A binder at this site had to cover exposed leucine, methionine and aromatic side chains while accommodating the acidic and basic residues interspersed among them. The largely helical surface belonged to an alphaproteobacterial protein containing a Proteobacteria-type TetR transcriptional regulator C-terminal domain. All structures and binding changes were computed, and none was measured in the laboratory.

Target sequence: MMLGARDVMLDVFEHPSRNGMVADLHNFAWAYADTVMRPDMLSLARLIIGEVSRFPEIGRAYQASGPDHLLRGIMRYLEDQRDAGRLTFDDAELAAQDLWGLILSAPRTQALYMPDAVPDRATLRRYITNGLRVFLKAYSTHPTQDQDQLAALVQPEPK

Starting 64-residue minibinder: SLSPSVQKHIEAIETVLKNFLGYDDEETEEIVDEVLDYIKDIDDEDEILLELLKIIIALLEEAA

Predicted structure:
Amino acid sequence: MMLGARDVMLDVFEHPSRNGMVADLHNFAWAYADTVMRPDMLSLARLIIGEVSRFPEIGRAYQASGPDHLLRGIMRYLEDQRDAGRLTFDDAELAAQDLWGLILSAPRTQALYMPDAVPDRATLRRYITNGLRVFLKAYSTHPTQDQDQLAALVQPEPK
Amino acid sequence: SLSPSVQKHIEAIETVLKNFLGYDDEETEEIVDEVLDYIKDIDDEDEILLELLKIIIALLEEAA
């Protein structure tokens, strides 16, 4: 049996990398993108979105099936980082929603509306990197240091 | 034969079974046959679609 999409994404936070918070956020962003940008996931999302006006109870059931649990897992991770002095925020839910929205908003919206225009990995990297940069600028207690670490993580390796 | 909308929802169930839960073609066909048997006595297409959507979401939850 294949691991669930939520379990893959949250596993990044439950087994933090030895390279710290920036690496964890970067790994989460890619696990999230690799899951939600799959053509079959986008097709399922379109089907469900198209039915919620006719069957409103389906929208709540869908959110409860995975997205609500993912949000709470992100919130827990961010709260742990705040307690460790690495992040600052007043509202964990809003911080988690900002992270979630910043890393993959425009490319996912484009792919949902235009199935023939799914972004390639270079485009996803550009949006993920910028989204994490903005998040760290707003929420990190050491934003310059963390942004330098992010830049080192996203550079292509020579050869 | 199934209406286009019902067929689309059956195809979504197949997608979740194969691509998210790892079922092979034979296992998927058996489960889809059970789903078709489950809905065969439902006359109202909207009721059929709702039941199929509930199955899709339950399978996604299992895969999560």

Initially, binder helix 1 lay against target D40, M41, L44, L47 and E51, while helix 3 ran along target F55, I58, A61, Y62 and S65. Each mutant was made from the best design so far.

Benchmarked against the starting design, the helix 1 mutant N19F/F20M ranked about equally for predicted binding and was not retained. Binder N19 had hydrogen-bonded to target D40; in a shifted pose, F19 rested on target R38 and formed a backbone hydrogen bond with A5. Binder F20 had covered target D40, M41 and L44, whereas M20 met Y62. Polar links to target E51 and R54 disappeared, so gains and losses may have cancelled.

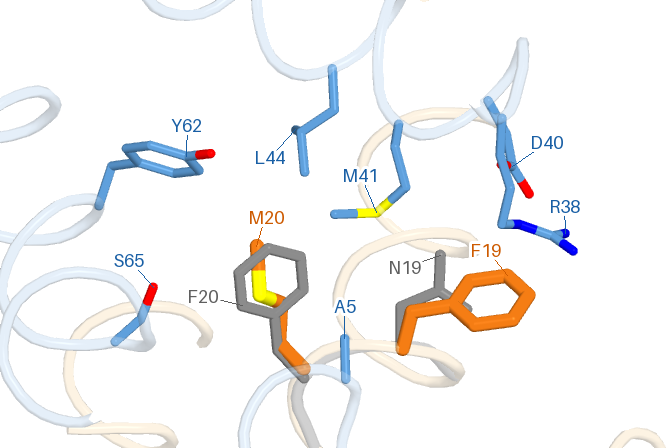
N19F and F20M near target A5, R38, D40 and Y62, with the old binder overlaid on the new pose, old side chains gray, new ones orange and target residues blue. Each close-up shows one of several predicted models, with close polar atoms joined by dashes; the text counts only contacts that most of the models share.

The L21V/A63D mutant was predicted to bind less tightly than the starting design and was discarded. In helix 1, L21 had grazed target M1 and M2, and V21 made no consistent contact. At the end of helix 3, D63 lay against target M1 and G4 but lacked the backbone hydrogen bond that A63 had made with G4. Losing that bond may have mattered, although neither mutation was tested alone.

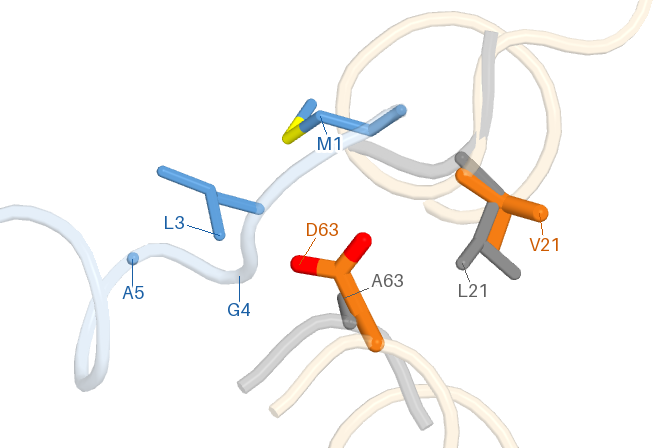
L21V and A63D with target M1, L3, G4 and A5.

Following N19M, modelled binding was enhanced, and this mutant became the best design so far. Binder M19 gave up the hydrogen bond to target D40, packed against A5, R38 and M41, and bonded backbone to backbone with A5. The pose shifted, bringing binder T15 onto target M41 and L44 and binder F20 onto target Y62, while binder K8 and H9 lost their hold on target L47 and E51, respectively. The flexible, nonpolar methionine probably suited a patch formed by alanine, methionine and the aliphatic stem of arginine.

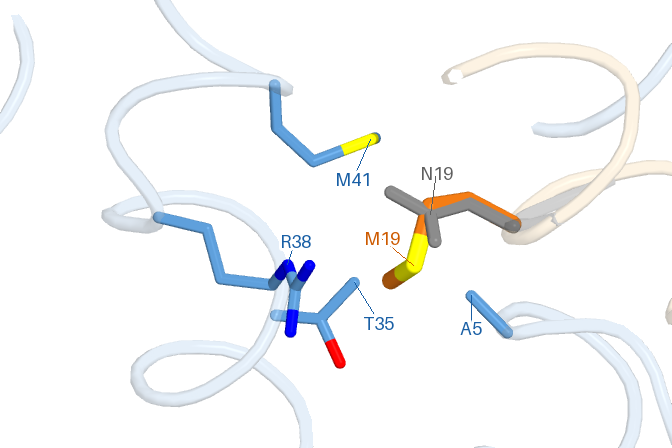
N19M with target A5, T35, R38 and M41, the old binder overlaid on the new pose.

For L53I/I57E in helix 3, the predicted binding outlook was neutral, and the N19M design was kept. Binder I53 preserved the contacts of leucine with target E51 and F55. The new glutamate still lay against target E57 and I58, placing two negative charges close together. A restored hydrogen bond from binder H9 to target E51 may have offset the repulsion.

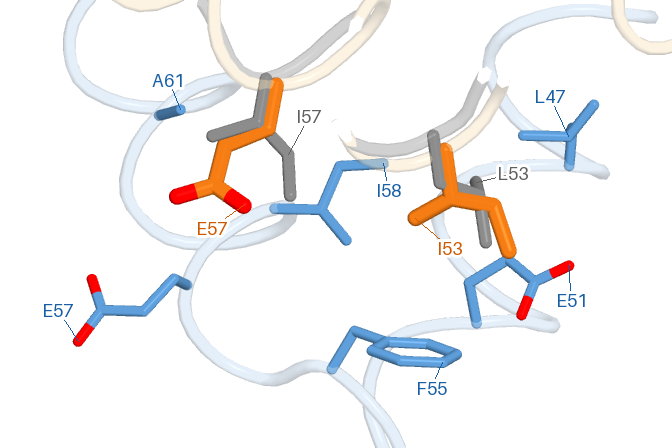
L53I and I57E with target E51, F55, E57 and I58.

A63T made no appreciable difference to predicted complex formation and was not carried forward. Like alanine, binder T63 touched target S65 and hydrogen-bonded through its backbone to target R6, an interaction needing no particular side chain. The backbone bond from binder A64 to target H69 was lost without evident cost.

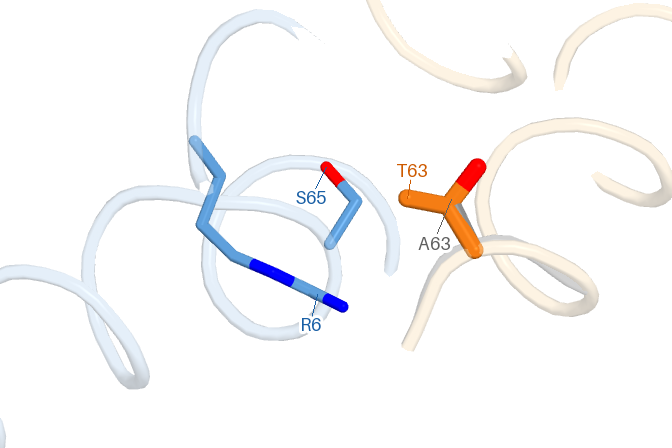
A63T with target R6 and S65.

Compared with the N19M design, M19A/F20M ranked far lower for predicted binding and was rejected. Binder A19 only brushed target R38 and D40, losing both the packing of methionine and the backbone bond to A5. Binder F20 had spanned target M41, L44, Y62 and S65, but M20 reached only M41. The pose shifted, and the backbone bond between binder G22 and target M2 also broke. Together, the mutations appeared to remove a hydrophobic anchor, for which regained polar links to target E51 and R54 did not compensate.

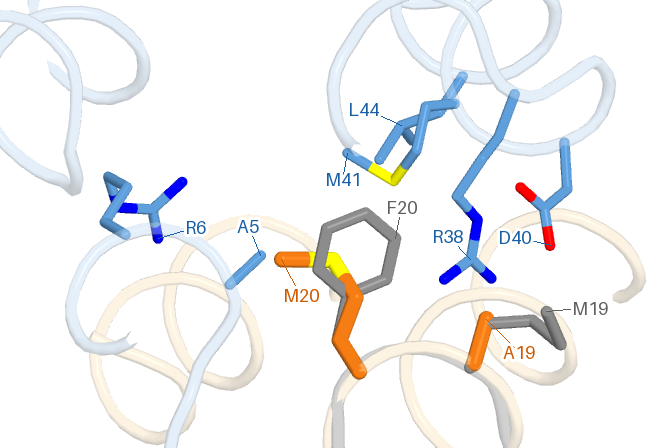
M19A and F20M with target A5, R38, M41 and L44, the old binder overlaid on the new pose.

The H9I/I57F mutant was expected to bind about as tightly as the best design so far, which remained in place. In helix 1, I9 met target L47 as histidine had. Binder F57 added target F55 and A61 to the contacts of isoleucine with E57 and I58, but binder L50 lost target F55. The larger ring may therefore have redistributed packing more than it improved it.

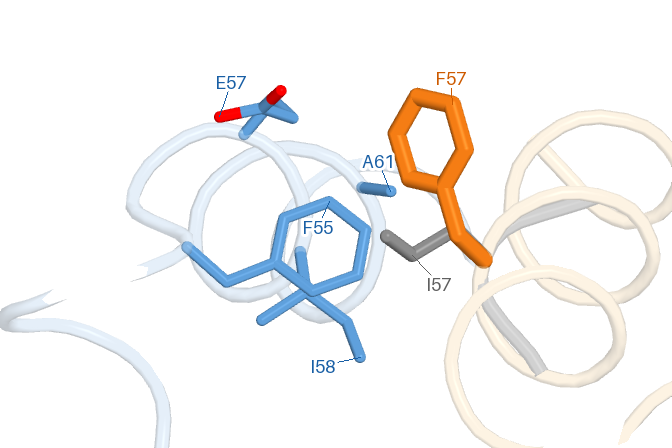
I57F with target F55, E57, I58 and A61.

After I57V/L60M in helix 3, computed binding was essentially unaltered, and neither mutation was kept. Binder V57 retained target E57 and I58 and added F55. Binder M60 reached target L44 and I48 in addition to A61, Y62 and S65, which leucine had already covered. The longer reach brought no evident benefit, suggesting that leucine filled this position adequately.

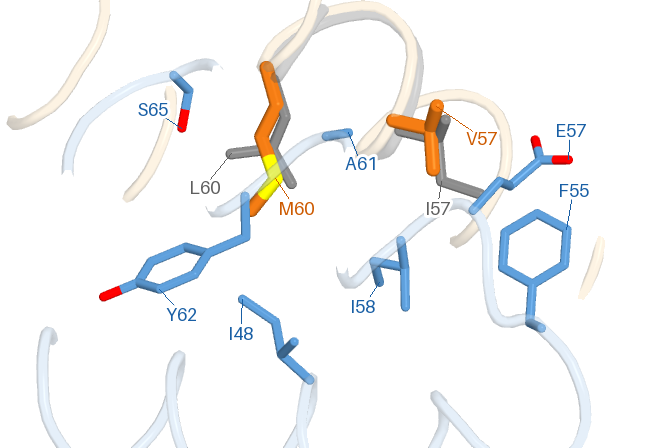
I57V and L60M with target I48, F55, I58, Y62 and S65.

I57V alone ranked level with the N19M design for predicted binding and was not adopted. Valine again added target F55 to E57 and I58, and neighboring binder I56 again settled against target I58. Small adjustments in packing apparently absorbed the removal of a methyl group.

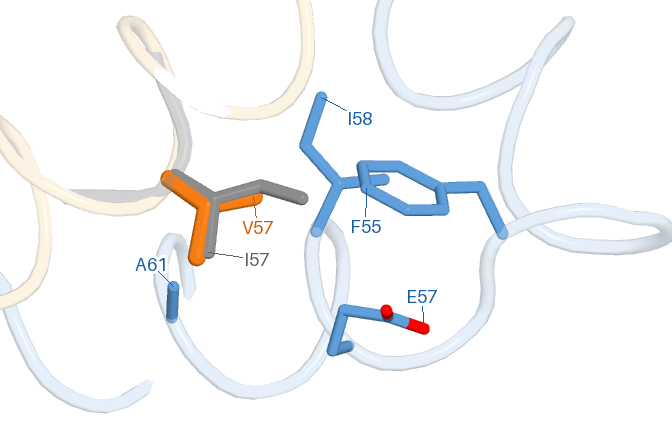
I57V with target F55, E57, I58 and A61.

The I57V/E61D mutant was modelled as binding about as tightly as the best design so far and was set aside. Valine behaved as before, and binder A64 lost its backbone bond to target H69. Binder residue 61 in helix 3 only skimmed target A61 as either glutamate or aspartate, which probably explained why shortening it mattered little.

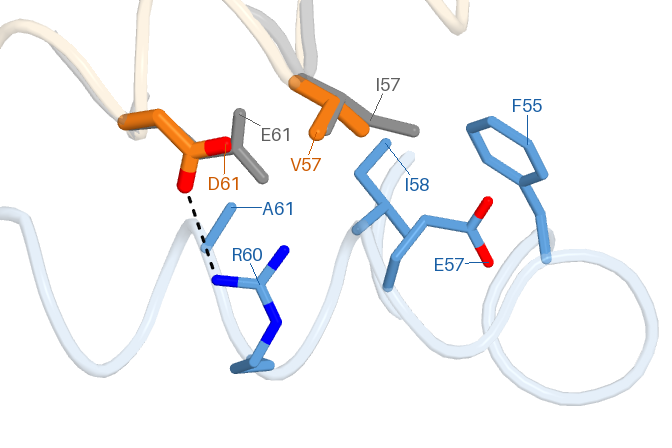
I57V and E61D with target F55, E57, R60 and A61.

With K8Y in helix 1, predicted binding was effectively unchanged, and lysine was retained. Binder K8 had scarcely reached target L47, whereas Y8 packed against target S43 and L47 and hydrogen-bonded to their backbones. Binder I56 also gained target L47. The contacts did not explain why these additions brought no improvement.

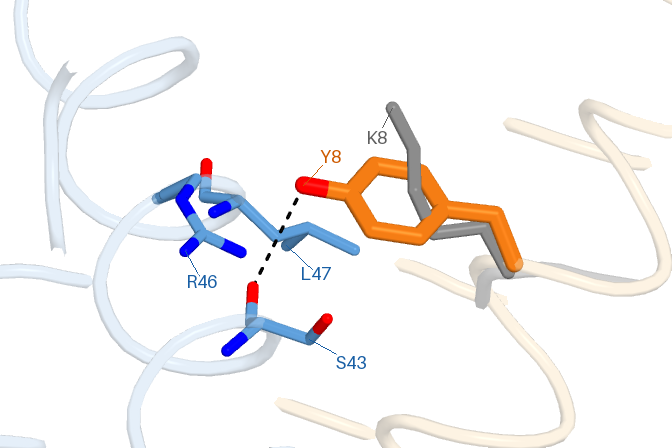
K8Y with target S43, R46 and L47.

The computed binding outlook for V16M was negative, and valine was kept. Both side chains contacted target L44 from helix 1, so the contacts alone did not account for the decline. One possibility was that compact valine fitted the available space better than the longer, more mobile methionine.

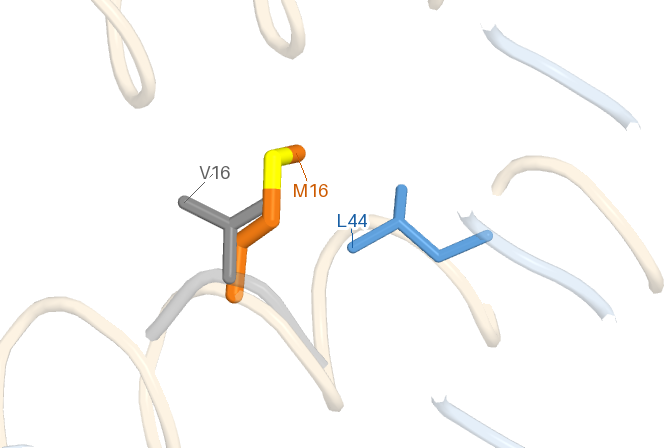
V16M with target L44.

L50M had no clear consequence for modelled complex formation and was not retained. Leucine and methionine both rested on target F55 from helix 3, with no changes elsewhere. These similarly sized nonpolar side chains seemed interchangeable against the aromatic ring.

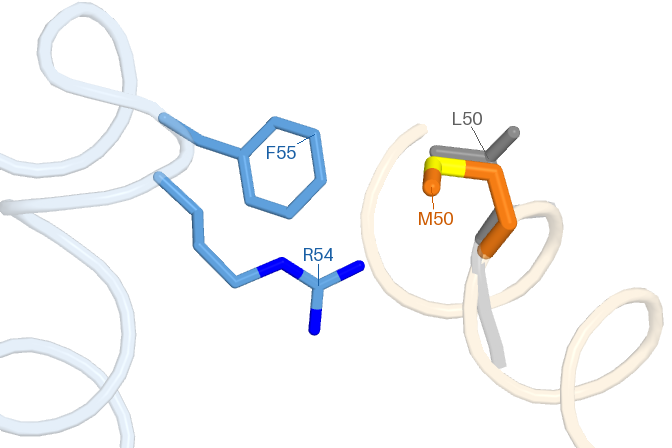
L50M with target R54 and F55.

Set against the N19M design, D24M ranked far lower for predicted binding and was discarded. Binder D24, in the loop after helix 1, had only grazed target M2, and M24 made no lasting contact. Nevertheless, the pose shifted: binder T15 left target D40 and M41, binder H9 exchanged packing on target L47 for a hydrogen bond to E51, and binder I13 met target L47. Aspartate often stabilizes turns and helix starts, so an indirect role in shaping this loop was plausible, though unproven.

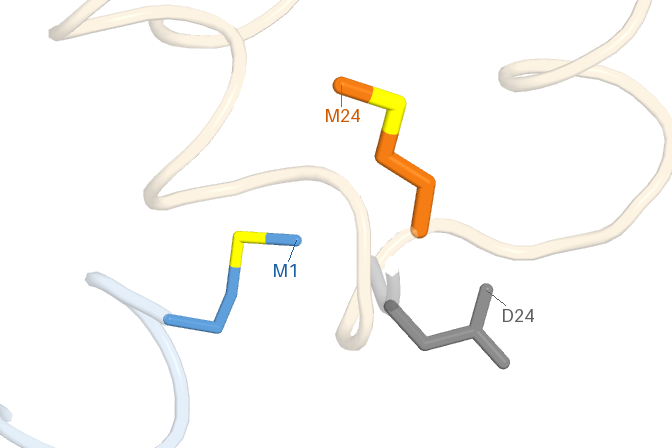
D24M with target M1, the old binder overlaid on the new pose.

The helix 3 mutant L50T/L53V was predicted to bind more tightly than the N19M design and replaced it as the best design so far. Both smaller residues kept the partners of the leucines, T50 on target F55 and V53 on target E51 and F55. In helix 1, H9 regained its hydrogen bond to target E51, and A12 came to rest on target L47. The shorter, β-branched side chains may have let helix 1 approach more closely, but their separate contributions were not resolved.

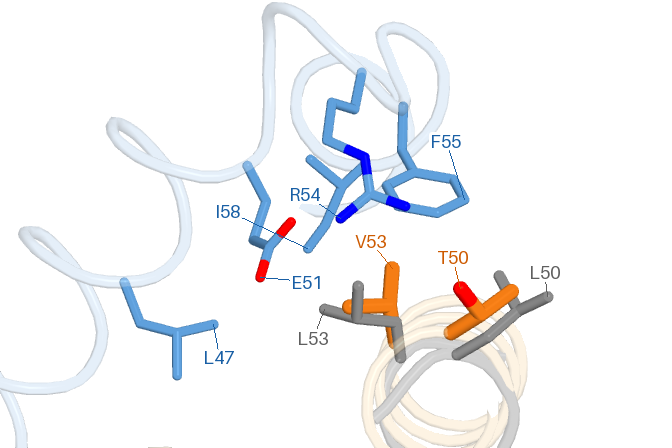
L50T and L53V with target L47, E51, R54 and F55.

Following K8E/T15V in helix 1, modelled binding stayed about level with that of N19M/L50T/L53V, which was kept. Binder E8 made fuller contact with target L47 than lysine had, and V15 met target D40 and L44 just as threonine did. Valine resembles threonine in shape, and the result suggested that the hydroxyl was dispensable.

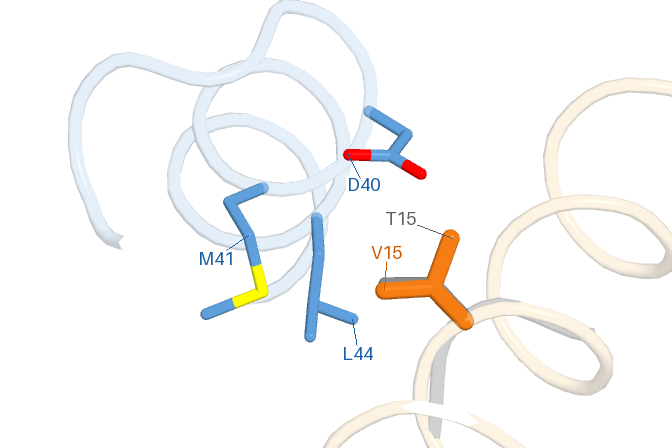
T15V with target D40, M41 and L44.

For K8R/E61K, the predicted effect on binding was neutral, and neither mutation was adopted. Binder R8, like lysine, hardly reached target L47. Binder K61 replaced a glancing contact with target A61 by packing and a salt bridge with target E57. At the edge of the interface, this charge pair may have done little more than repay the cost of displacing water.

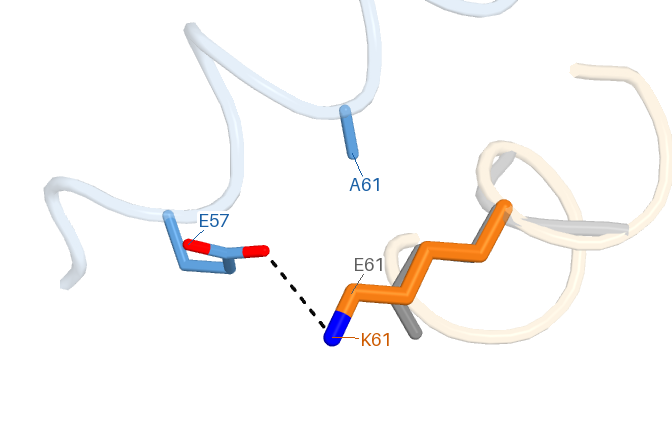
E61K with target E57 and A61.

L60G/A64E produced a loss in predicted complex formation and was rejected. Binder L60 had covered target A61, Y62 and S65, whereas G60 offered only a backbone hydrogen bond to Y62. At the binder's C terminus, E64 still touched target A64 but lost the backbone bond to H69. Binder V16 and I56 gained contacts with target Y62, while binder A12 and F20 lost target L47 and S65, respectively. Glycine removes nonpolar bulk and tends to destabilize helices, a plausible explanation, although A64E could also have contributed.

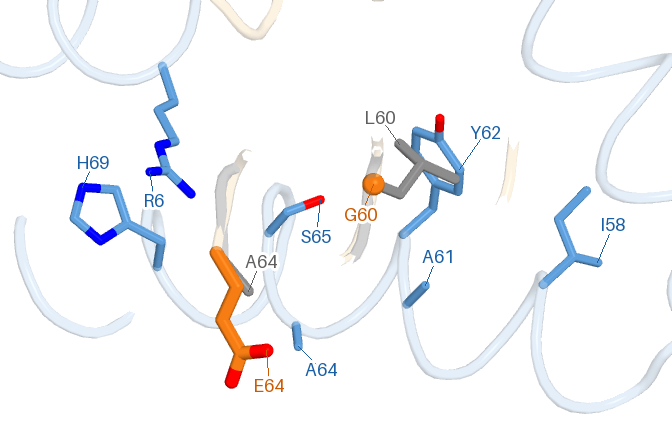
L60G and A64E with target A61, Y62, A64, S65 and H69.

The best design overall carried N19M, L50T and L53V. It ranked far above the starting design for predicted binding, and its interface was modelled with confidence.

Final sequence: SLSPSVQKHIEAIETVLKMFLGYDDEETEEIVDEVLDYIKDIDDEDEILTELVKIIIALLEEAA

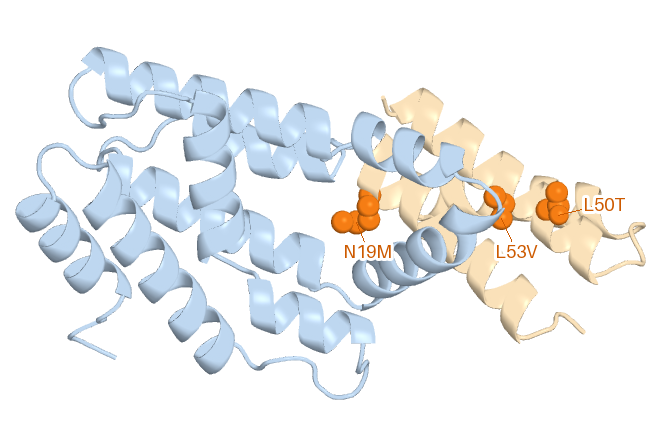
The final complex, with the target pale blue, the binder pale orange and the side chains introduced by N19M, L50T and L53V shown as orange spheres.

Taken together, the predictions favored a hydrophobic anchor at the end of binder helix 1, with M19 against target A5, R38 and M41 and aromatic F20 across target M41, L44, Y62 and S65. Compact V16 on target L44 and a substantial nonpolar side chain at binder position 60, over target A61, Y62 and S65, completed this region. Near target F55, they favored the small β-branched pair T50 and V53. Polar support in the final model came from binder H9 and D46, paired with target E51 and R54, and from backbone hydrogen bonds to the target's N-terminal segment.

Binder positions 8, 57 and 61 tolerated varied chemistry, and extra contacts or a salt bridge there brought no predicted advantage. The predictions disfavored methionine at binder position 16 or in place of loop residue D24, even though that aspartate hardly met the target. They also disfavored the paired mutations that pared back positions 19 and 20, combined glycine at 60 with glutamate at 64, or combined valine at 21 with aspartate at 63.